# Side-chain changes in a minibinder against a Dactylosporangium DUF7691 protein

The starting design was an 89-residue minibinder, modelled with its third helix lying against a DUF7691 family protein from Dactylosporangium.

Target sequence: MGERVLSYAIMPYKVRLDALNDVLALRDEVLFAWVSDHCRADLTEHDKWFETARPAADYLADLMLGRPDVDEDVHLYGYCVKTLCELWGVPLENEGWWGMRYGWFSTVSSTVAQAGVTYDFTSLIFGGPGVDVPDPGDFPAMGHITRDTVQSHLDRLNGVDRAAIGDRQVVEAVDQVRSWLQQCRQEDMDLVCFYH

Starting binder: DRLLHPKTRAVIRGFIQEVLDEAVRANPSATLEELLETLDGNARDIFRGVKAAVAGGPDANVTFDEFYEQFLVLANLGARRTEKELAAQ

Predicted starting complex, target first:
Amino acid sequence: MGERVLSYAIMPYKVRLDALNDVLALRDEVLFAWVSDHCRADLTEHDKWFETARPAADYLADLMLGRPDVDEDVHLYGYCVKTLCELWGVPLENEGWWGMRYGWFSTVSSTVAQAGVTYDFTSLIFGGPGVDVPDPGDFPAMGHITRDTVQSHLDRLNGVDRAAIGDRQVVEAVDQVRSWLQQCRQEDMDLVCFYH
Amino acid sequence: DRLLHPKTRAVIRGFIQEVLDEAVRANPSATLEELLETLDGNARDIFRGVKAAVAGGPDANVTFDEFYEQFLVLANLGARRTEKELAAQ
Repeated sequence: MGERVLSYAIMPYKVRLDALNDVLALRDEVLFAWVSDHCRADLTEHDKWFETARPAADYLADLMLGRPDVDEDVHLYGYCVKTLCELWGVPLENEGWWGMRYGWFSTVSSTVAQAGVTYDFTSLIFGGPGVDVPDPGDFPAMGHITRDTVQSHLDRLNGVDRAAIGDRQVVEAVDQVRSWLQQCRQEDMDLVCFYH
Repeated sequence: DRLLHPKTRAVIRGFIQEVLDEAVRANPSATLEELLETLDGNARDIFRGVKAAVAGGPDANVTFDEFYEQFLVLANLGARRTEKELAAQ
């Protein structure tokens, strides 16, 4: 008997959140029109996938033009922030966090704890994306690590005794998070993650 | 790969909030870990309520395993909000 398989991914981005939030604060209608046009494929995909009454472009307008938040389909604000990260940030490789069940977070965290480091990998996808959006209590789950704390996260993960970890997939997952943080440190950028 | 219907997720969030409200009433000093443990302990009861609420809809055939994956994310979102609210008191 076959099982229905659910699979999710962390979608990580390096981005300057200060620059992104400065752009949103401009409330620039010409810029919004340009962004809406350049991101039309993403916005159209959100419309098709979620089948909401209000189009994704209206949610983007709320963010970019400072319009009041609506209380319907609030999750689209998060997907719009992800679209802006696509536009103004850089997506990072995610093979170690792609196509996995939620329990993978616990497996990786408990494995590195046995290897001497306490690190909660779920913190990557909770706490918000660093852009002020209403909390839908729903997907996408979103988290961020600010550029000024990247080194402290790296210092903790660098303490993992990788030789003590027998599961190669866990080693690769940990190394991938370290790689994201290293790239953010090198470029003085924030890490922003979406889980869906 | 597919999210449950938004109305189904709203039902799940409603049950989660009911459990969290009672957990806080019983223990105003509850930690995030304790809130999540309480939610997990109620997962099957919540699933039964969800099944009843979605009978005849697009998620009528949802299995516990399919429900549980999204329940974990929604539970985390609710519990973390509750923890922040408790810390602000």

Along binder helix 3, L72, V73 and L77 covered a largely aromatic target surface that included Y102, F126, F139 and Y195. Salt bridges to target R101 and D135 flanked this patch, while binder helix 1 brought R9 and R13 up to target D138.

All structures and outcomes here came from computation, not from measurement. Each mutant was compared with the parent, meaning the best design up to that point. Residues belong to the binder unless marked as the target's.

## D65->W + E69->F

Both acids formed salt bridges with target R101, and E69 also hydrogen-bonded to the backbone of target Y102. Predicted binding was greatly reduced, and no reliable pose emerged. Aromatic rings probably could not replace the charge pairing.

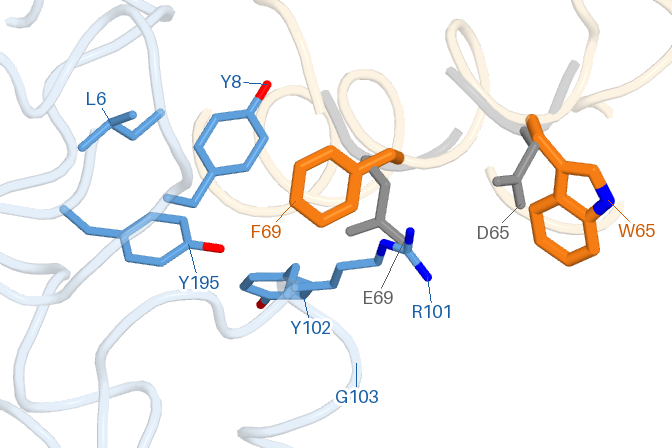
E69->F and D65->W near target Y8, R101 and Y102, with old side chains in gray, new ones in orange and target residues in blue. Dashes in these pictures mark polar contacts in a single prediction; only those that persist from model to model count as bonds in the text.

## R9->H + L77->H

R9 paired with target D138, while L77 rested against target F126, G137 and D138. The calculation strongly disfavored this mutant and could not place it with confidence. Histidine is shorter than arginine, mostly neutral and more polar than leucine, so either site could have suffered.

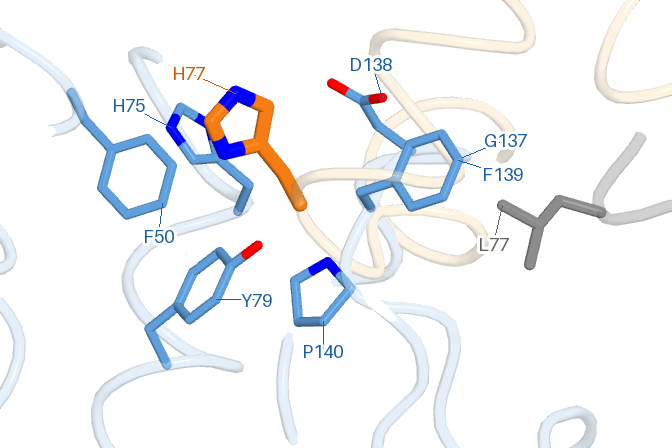
L77->H overlaid on the parent's pose, with target G137, D138 and F139.

## L3->M + R13->Q + L72->E

L3 touched target F139, R13 formed a salt bridge with target D138, and L72 lay against target Y102. The mutant was expected to be a much weaker binder. M3 sat against target S7, Y8 and H196, Q13 only grazed the target loop, and E72 still met target Y102. R81 also lost its bridge to target D135, so weaker charge pairing was a plausible cause.

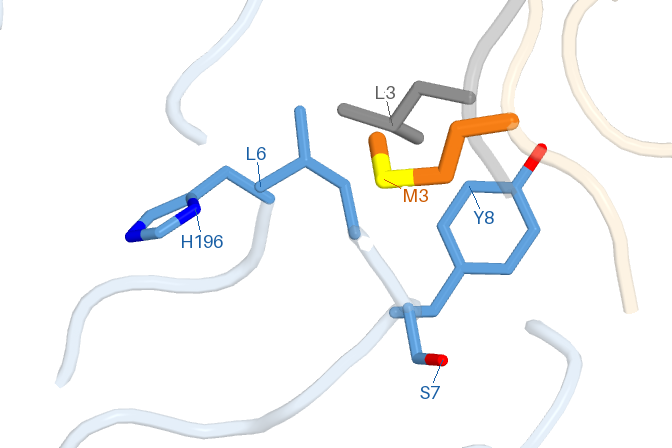
L3->M near target S7, Y8 and H196, with the parent overlaid on the new pose.

## D1->F + R80->E

D1 only brushed target V5, L6 and S7, whereas R80 leaned on target F126. Together the changes were predicted to be very harmful, leaving no dependable pose. A glutamate may have been poorly suited to this acidic side of the target.

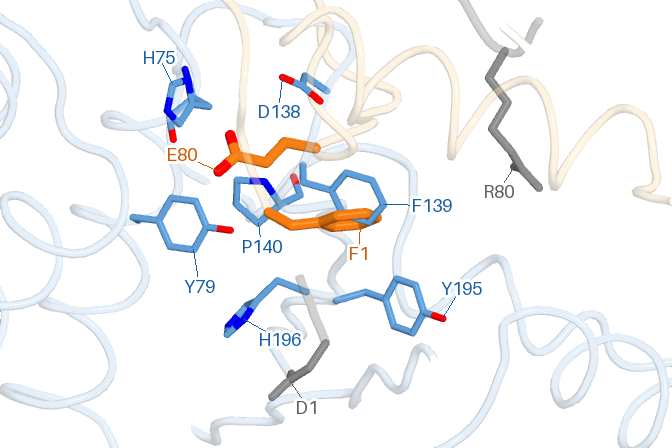
D1->F and R80->E overlaid on the parent's pose, with target D138, F139 and Y195.

## D65->F + E66->K

D65 paired with target R101, and E66 had no consistent partner. Predicted binding was sharply reduced, and the placement became uncertain. Removing two acids and adding a lysine probably made this stretch less attractive to the target arginine.

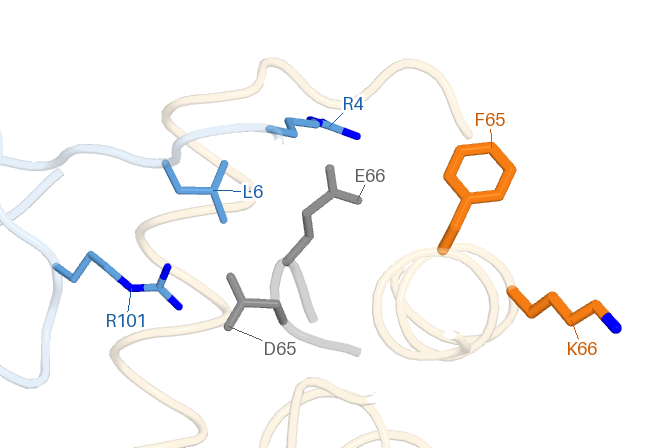
D65->F and E66->K overlaid on the parent's pose, with target R4, L6 and R101.

## R9->G + L77->A

R9 and L77 both contacted target D138, with L77 also reaching target F126 and G137. This pair was heavily disfavored by the calculation. There was no trustworthy pose to inspect, but the truncations presumably cost a salt bridge and hydrophobic contact. Glycine may also have loosened helix 1.

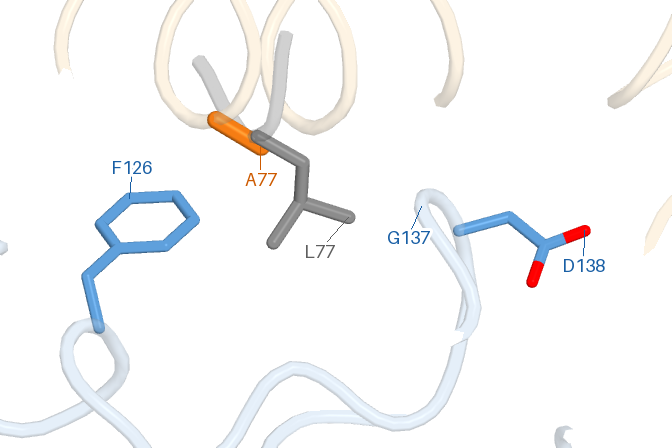
L77->A beside target F126, G137 and D138.

## L3->Q + R13->D + E69->R

L3 lay on target F139, while R13 and E69 paired with target D138 and R101, respectively. A far weaker binder was expected, and the model settled on no clear arrangement. Both charge reversals would likely have turned attraction into repulsion.

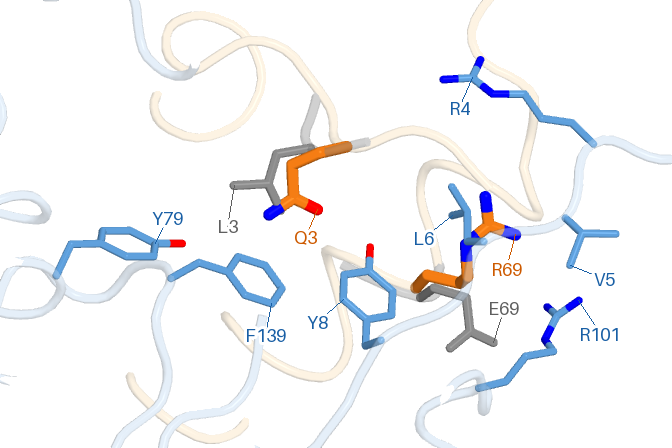
E69->R and L3->Q overlaid on the parent's pose, with target Y8, R101 and F139.

## D1->L + L77->H

D1 skimmed target V5 through S7, and L77 sat against target F126, G137 and D138. Predicted binding was reduced. L1 reached target Y8 and R101, while H77 kept leucine's neighbors and hydrogen-bonded to the backbone of target D138. These added contacts did not explain the decline, though burying a polar ring may have cost more than the bond returned.

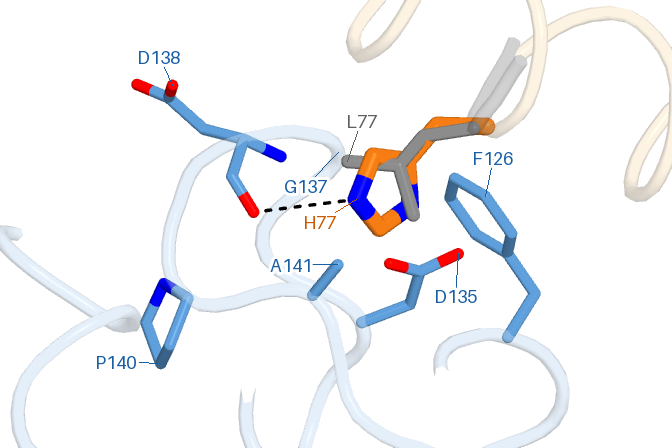
L77->H among target F126, G137, D138 and A141.

## R9->Q + L77->F

R9 supplied a salt bridge to target D138, and L77 fitted between that residue and target F126. The combination was predicted to be highly harmful and gave no convincing pose. As in the earlier R9 mutants, losing the positive charge may have mattered, but L77 changed each time too.

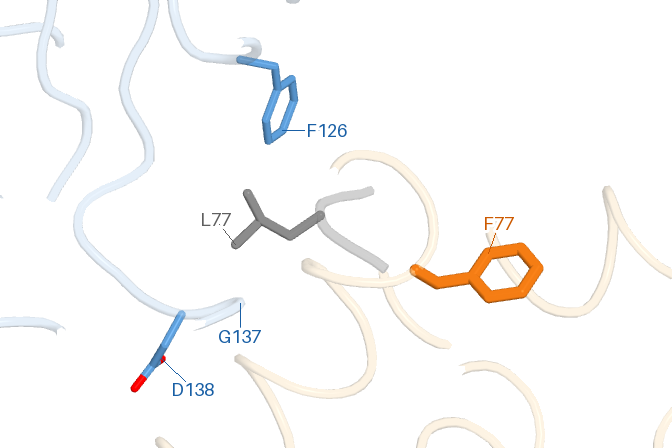
L77->F overlaid on the parent's pose, with target F126, G137 and D138.

## L77->F + R80->L

Both original side chains touched target F126. Predicted binding was greatly reduced. In a shifted pose, F77 contacted target F126, D138, F139, A141 and Y195, and L80 met target F105 and T122. However, R9 lost target D138, and L3 left target F139 for target W49. The new packing seemed to come at the expense of existing anchors.

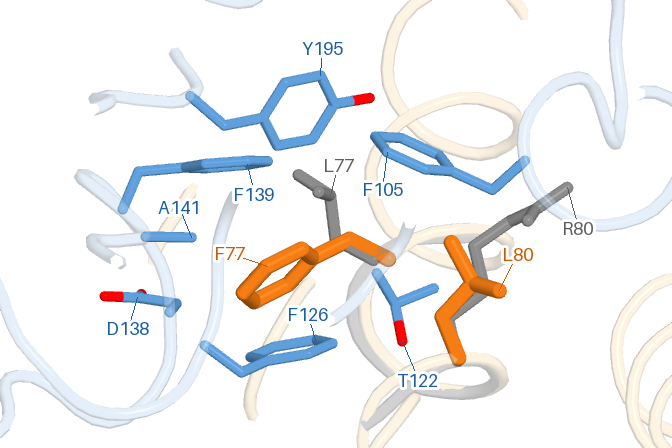
L77->F and R80->L near target F105, T122, F126 and F139, with the parent overlaid on the new pose.

## L3->E + E69->F + L72->D

L3 and L72 covered target F139 and Y102, and E69 engaged target R101 and the neighboring backbone. The calculation strongly disfavored the mutant, whose position remained unresolved. The chemistry was probably mismatched both ways, with acids facing aromatic rings and a nonpolar ring replacing a charged partner.

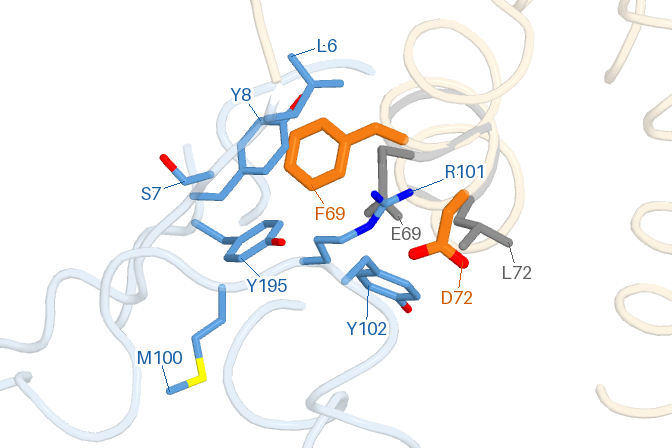
E69->F and L72->D overlaid on the parent's pose, with target Y8, R101 and Y102.

## N27->D + V62->M

Neither of these loop residues had a lasting contact with the target. The mutant was expected to be a weaker binder. The replacements also stayed off the interface, and E69 gained contact with target Y8, so the contacts offered no explanation.

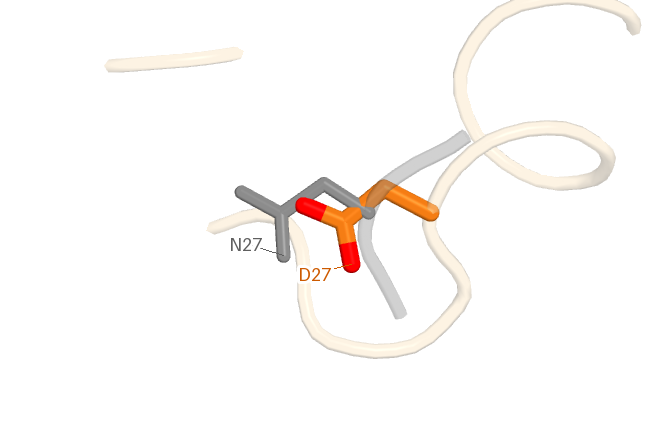
N27->D, with no target residue near enough to be drawn.

## D1->F + E69->N

D1 lightly touched the target's N-terminal segment, while E69 held target R101 and the backbone of target Y102. These changes were predicted to be very harmful. F1 found no stable partner, and N69 merely grazed target Y8. V73 and N76 also lost their contacts with target Y102, suggesting that E69 had helped seat the helix.

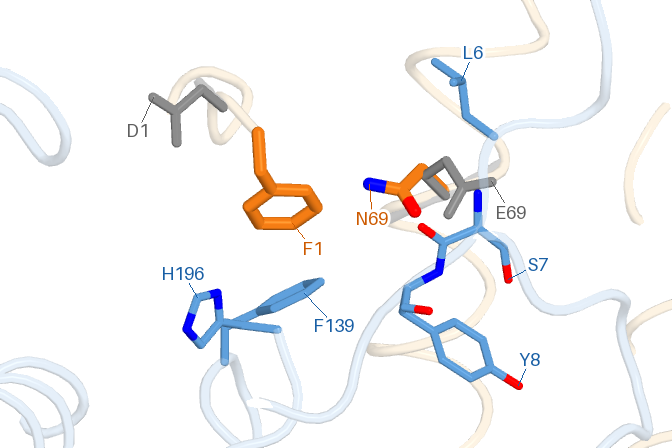
E69->N and D1->F with target L6, Y8 and F139, and the parent overlaid on the new pose.

## Q70->N + K84->R

Q70 hydrogen-bonded to target Y8 and lay against target F139, whereas K84 had no regular contact. Predicted binding was improved, and this mutant became the parent. N70 preserved both interactions, R84 formed a salt bridge with target D135, and the R2 backbone gained a hydrogen bond to target Y8. Arginine's reach and the shorter amide could each have helped, but they were not tested separately.

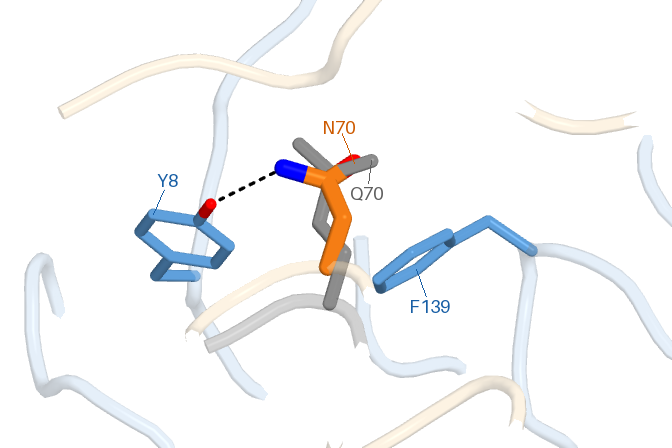
Q70->N beside target Y8 and F139.

## H5->M + F15->A + G78->L

H5 just reached target E51, and neither F15 nor G78 steadily touched the target. The calculation favored this mutant, so all three changes were carried forward. M5 brushed target W49, A15 stayed off the interface, and L78 settled against target G137. L77 gained target A141, although R81 lost its salt bridge to target D135. Leucine at 78 may have filled a gap and steadied the helix, but its share of the gain was unknown.

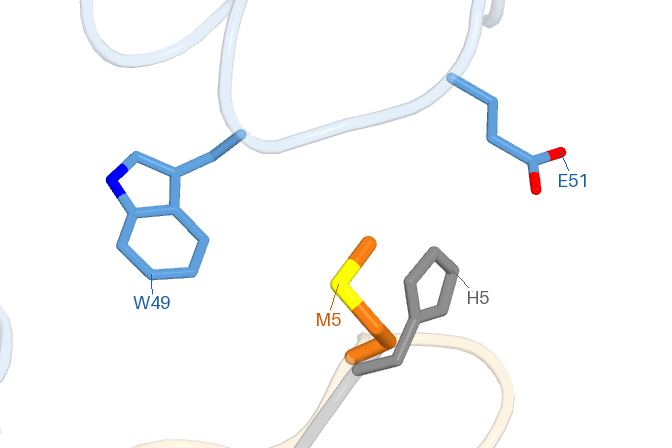
H5->M near target W49 and E51.

## D1->E + R2->I + V73->F

In this parent, D1 paired with target R101, the R2 backbone bonded to target Y8, and V73 nestled among target Y102, F139 and Y195. Predicted binding was greatly reduced. E1 kept the bridge, I2 scarcely touched target Y8, and F73 extended to target F126, D138 and A141. Although R80 and R81 gained salt bridges, E69 lost its bond to the backbone of target Y102. The larger ring may have disturbed how helix 3 sat.

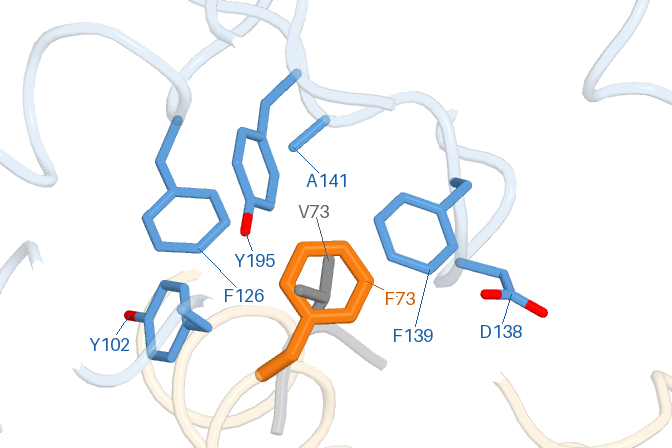
V73->F among target Y102, F126, F139 and Y195.

## What this target wants from a binder

The best design carried H5->M + F15->A + Q70->N + G78->L + K84->R and was expected to be a much stronger binder than the starting one.

Final binder: DRLLMPKTRAVIRGAIQEVLDEAVRANPSATLEELLETLDGNARDIFRGVKAAVAGGPDANVTFDEFYENFLVLANLLARRTERELAAQ

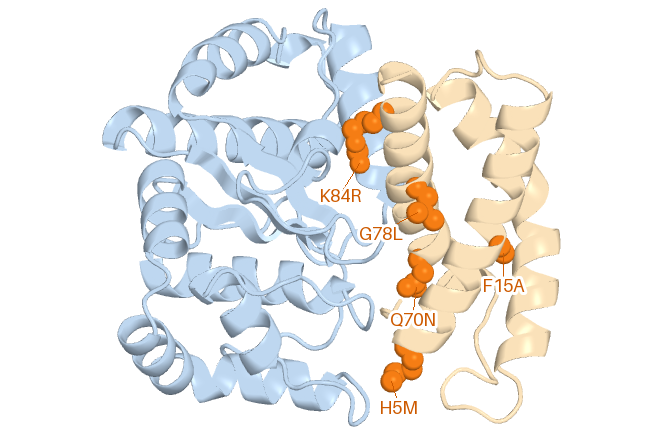
The final complex, with the target in pale blue, the binder in pale orange and side chains that differ from the start as orange spheres.

The predictions favored medium-sized aliphatic side chains at binder positions 72, 73, 74, 77 and 78, covering the target's aromatic patch and its G137 to F139 loop, with L3 also on target F139. Amides at 70 and 76 supplied hydrogen bonds to target Y8 and Y102.

Around that center, the predictions favored complementary charges: acids near target R101, notably E69 with its bond to the target backbone, R9 and R13 near target D138, and R81 and R84 near target D135. R80 lay against target F126 and bonded to target T122.

The calculation disfavored mutants that removed or reversed the charges at 9, 13, 65, 69 or 80, put acids at 72, placed phenylalanine at 73 or 77, or made 77 small or polar. Extra contacts alone did not ensure better predicted binding. Since every mutant combined several changes, these preferences for individual positions remained inferences.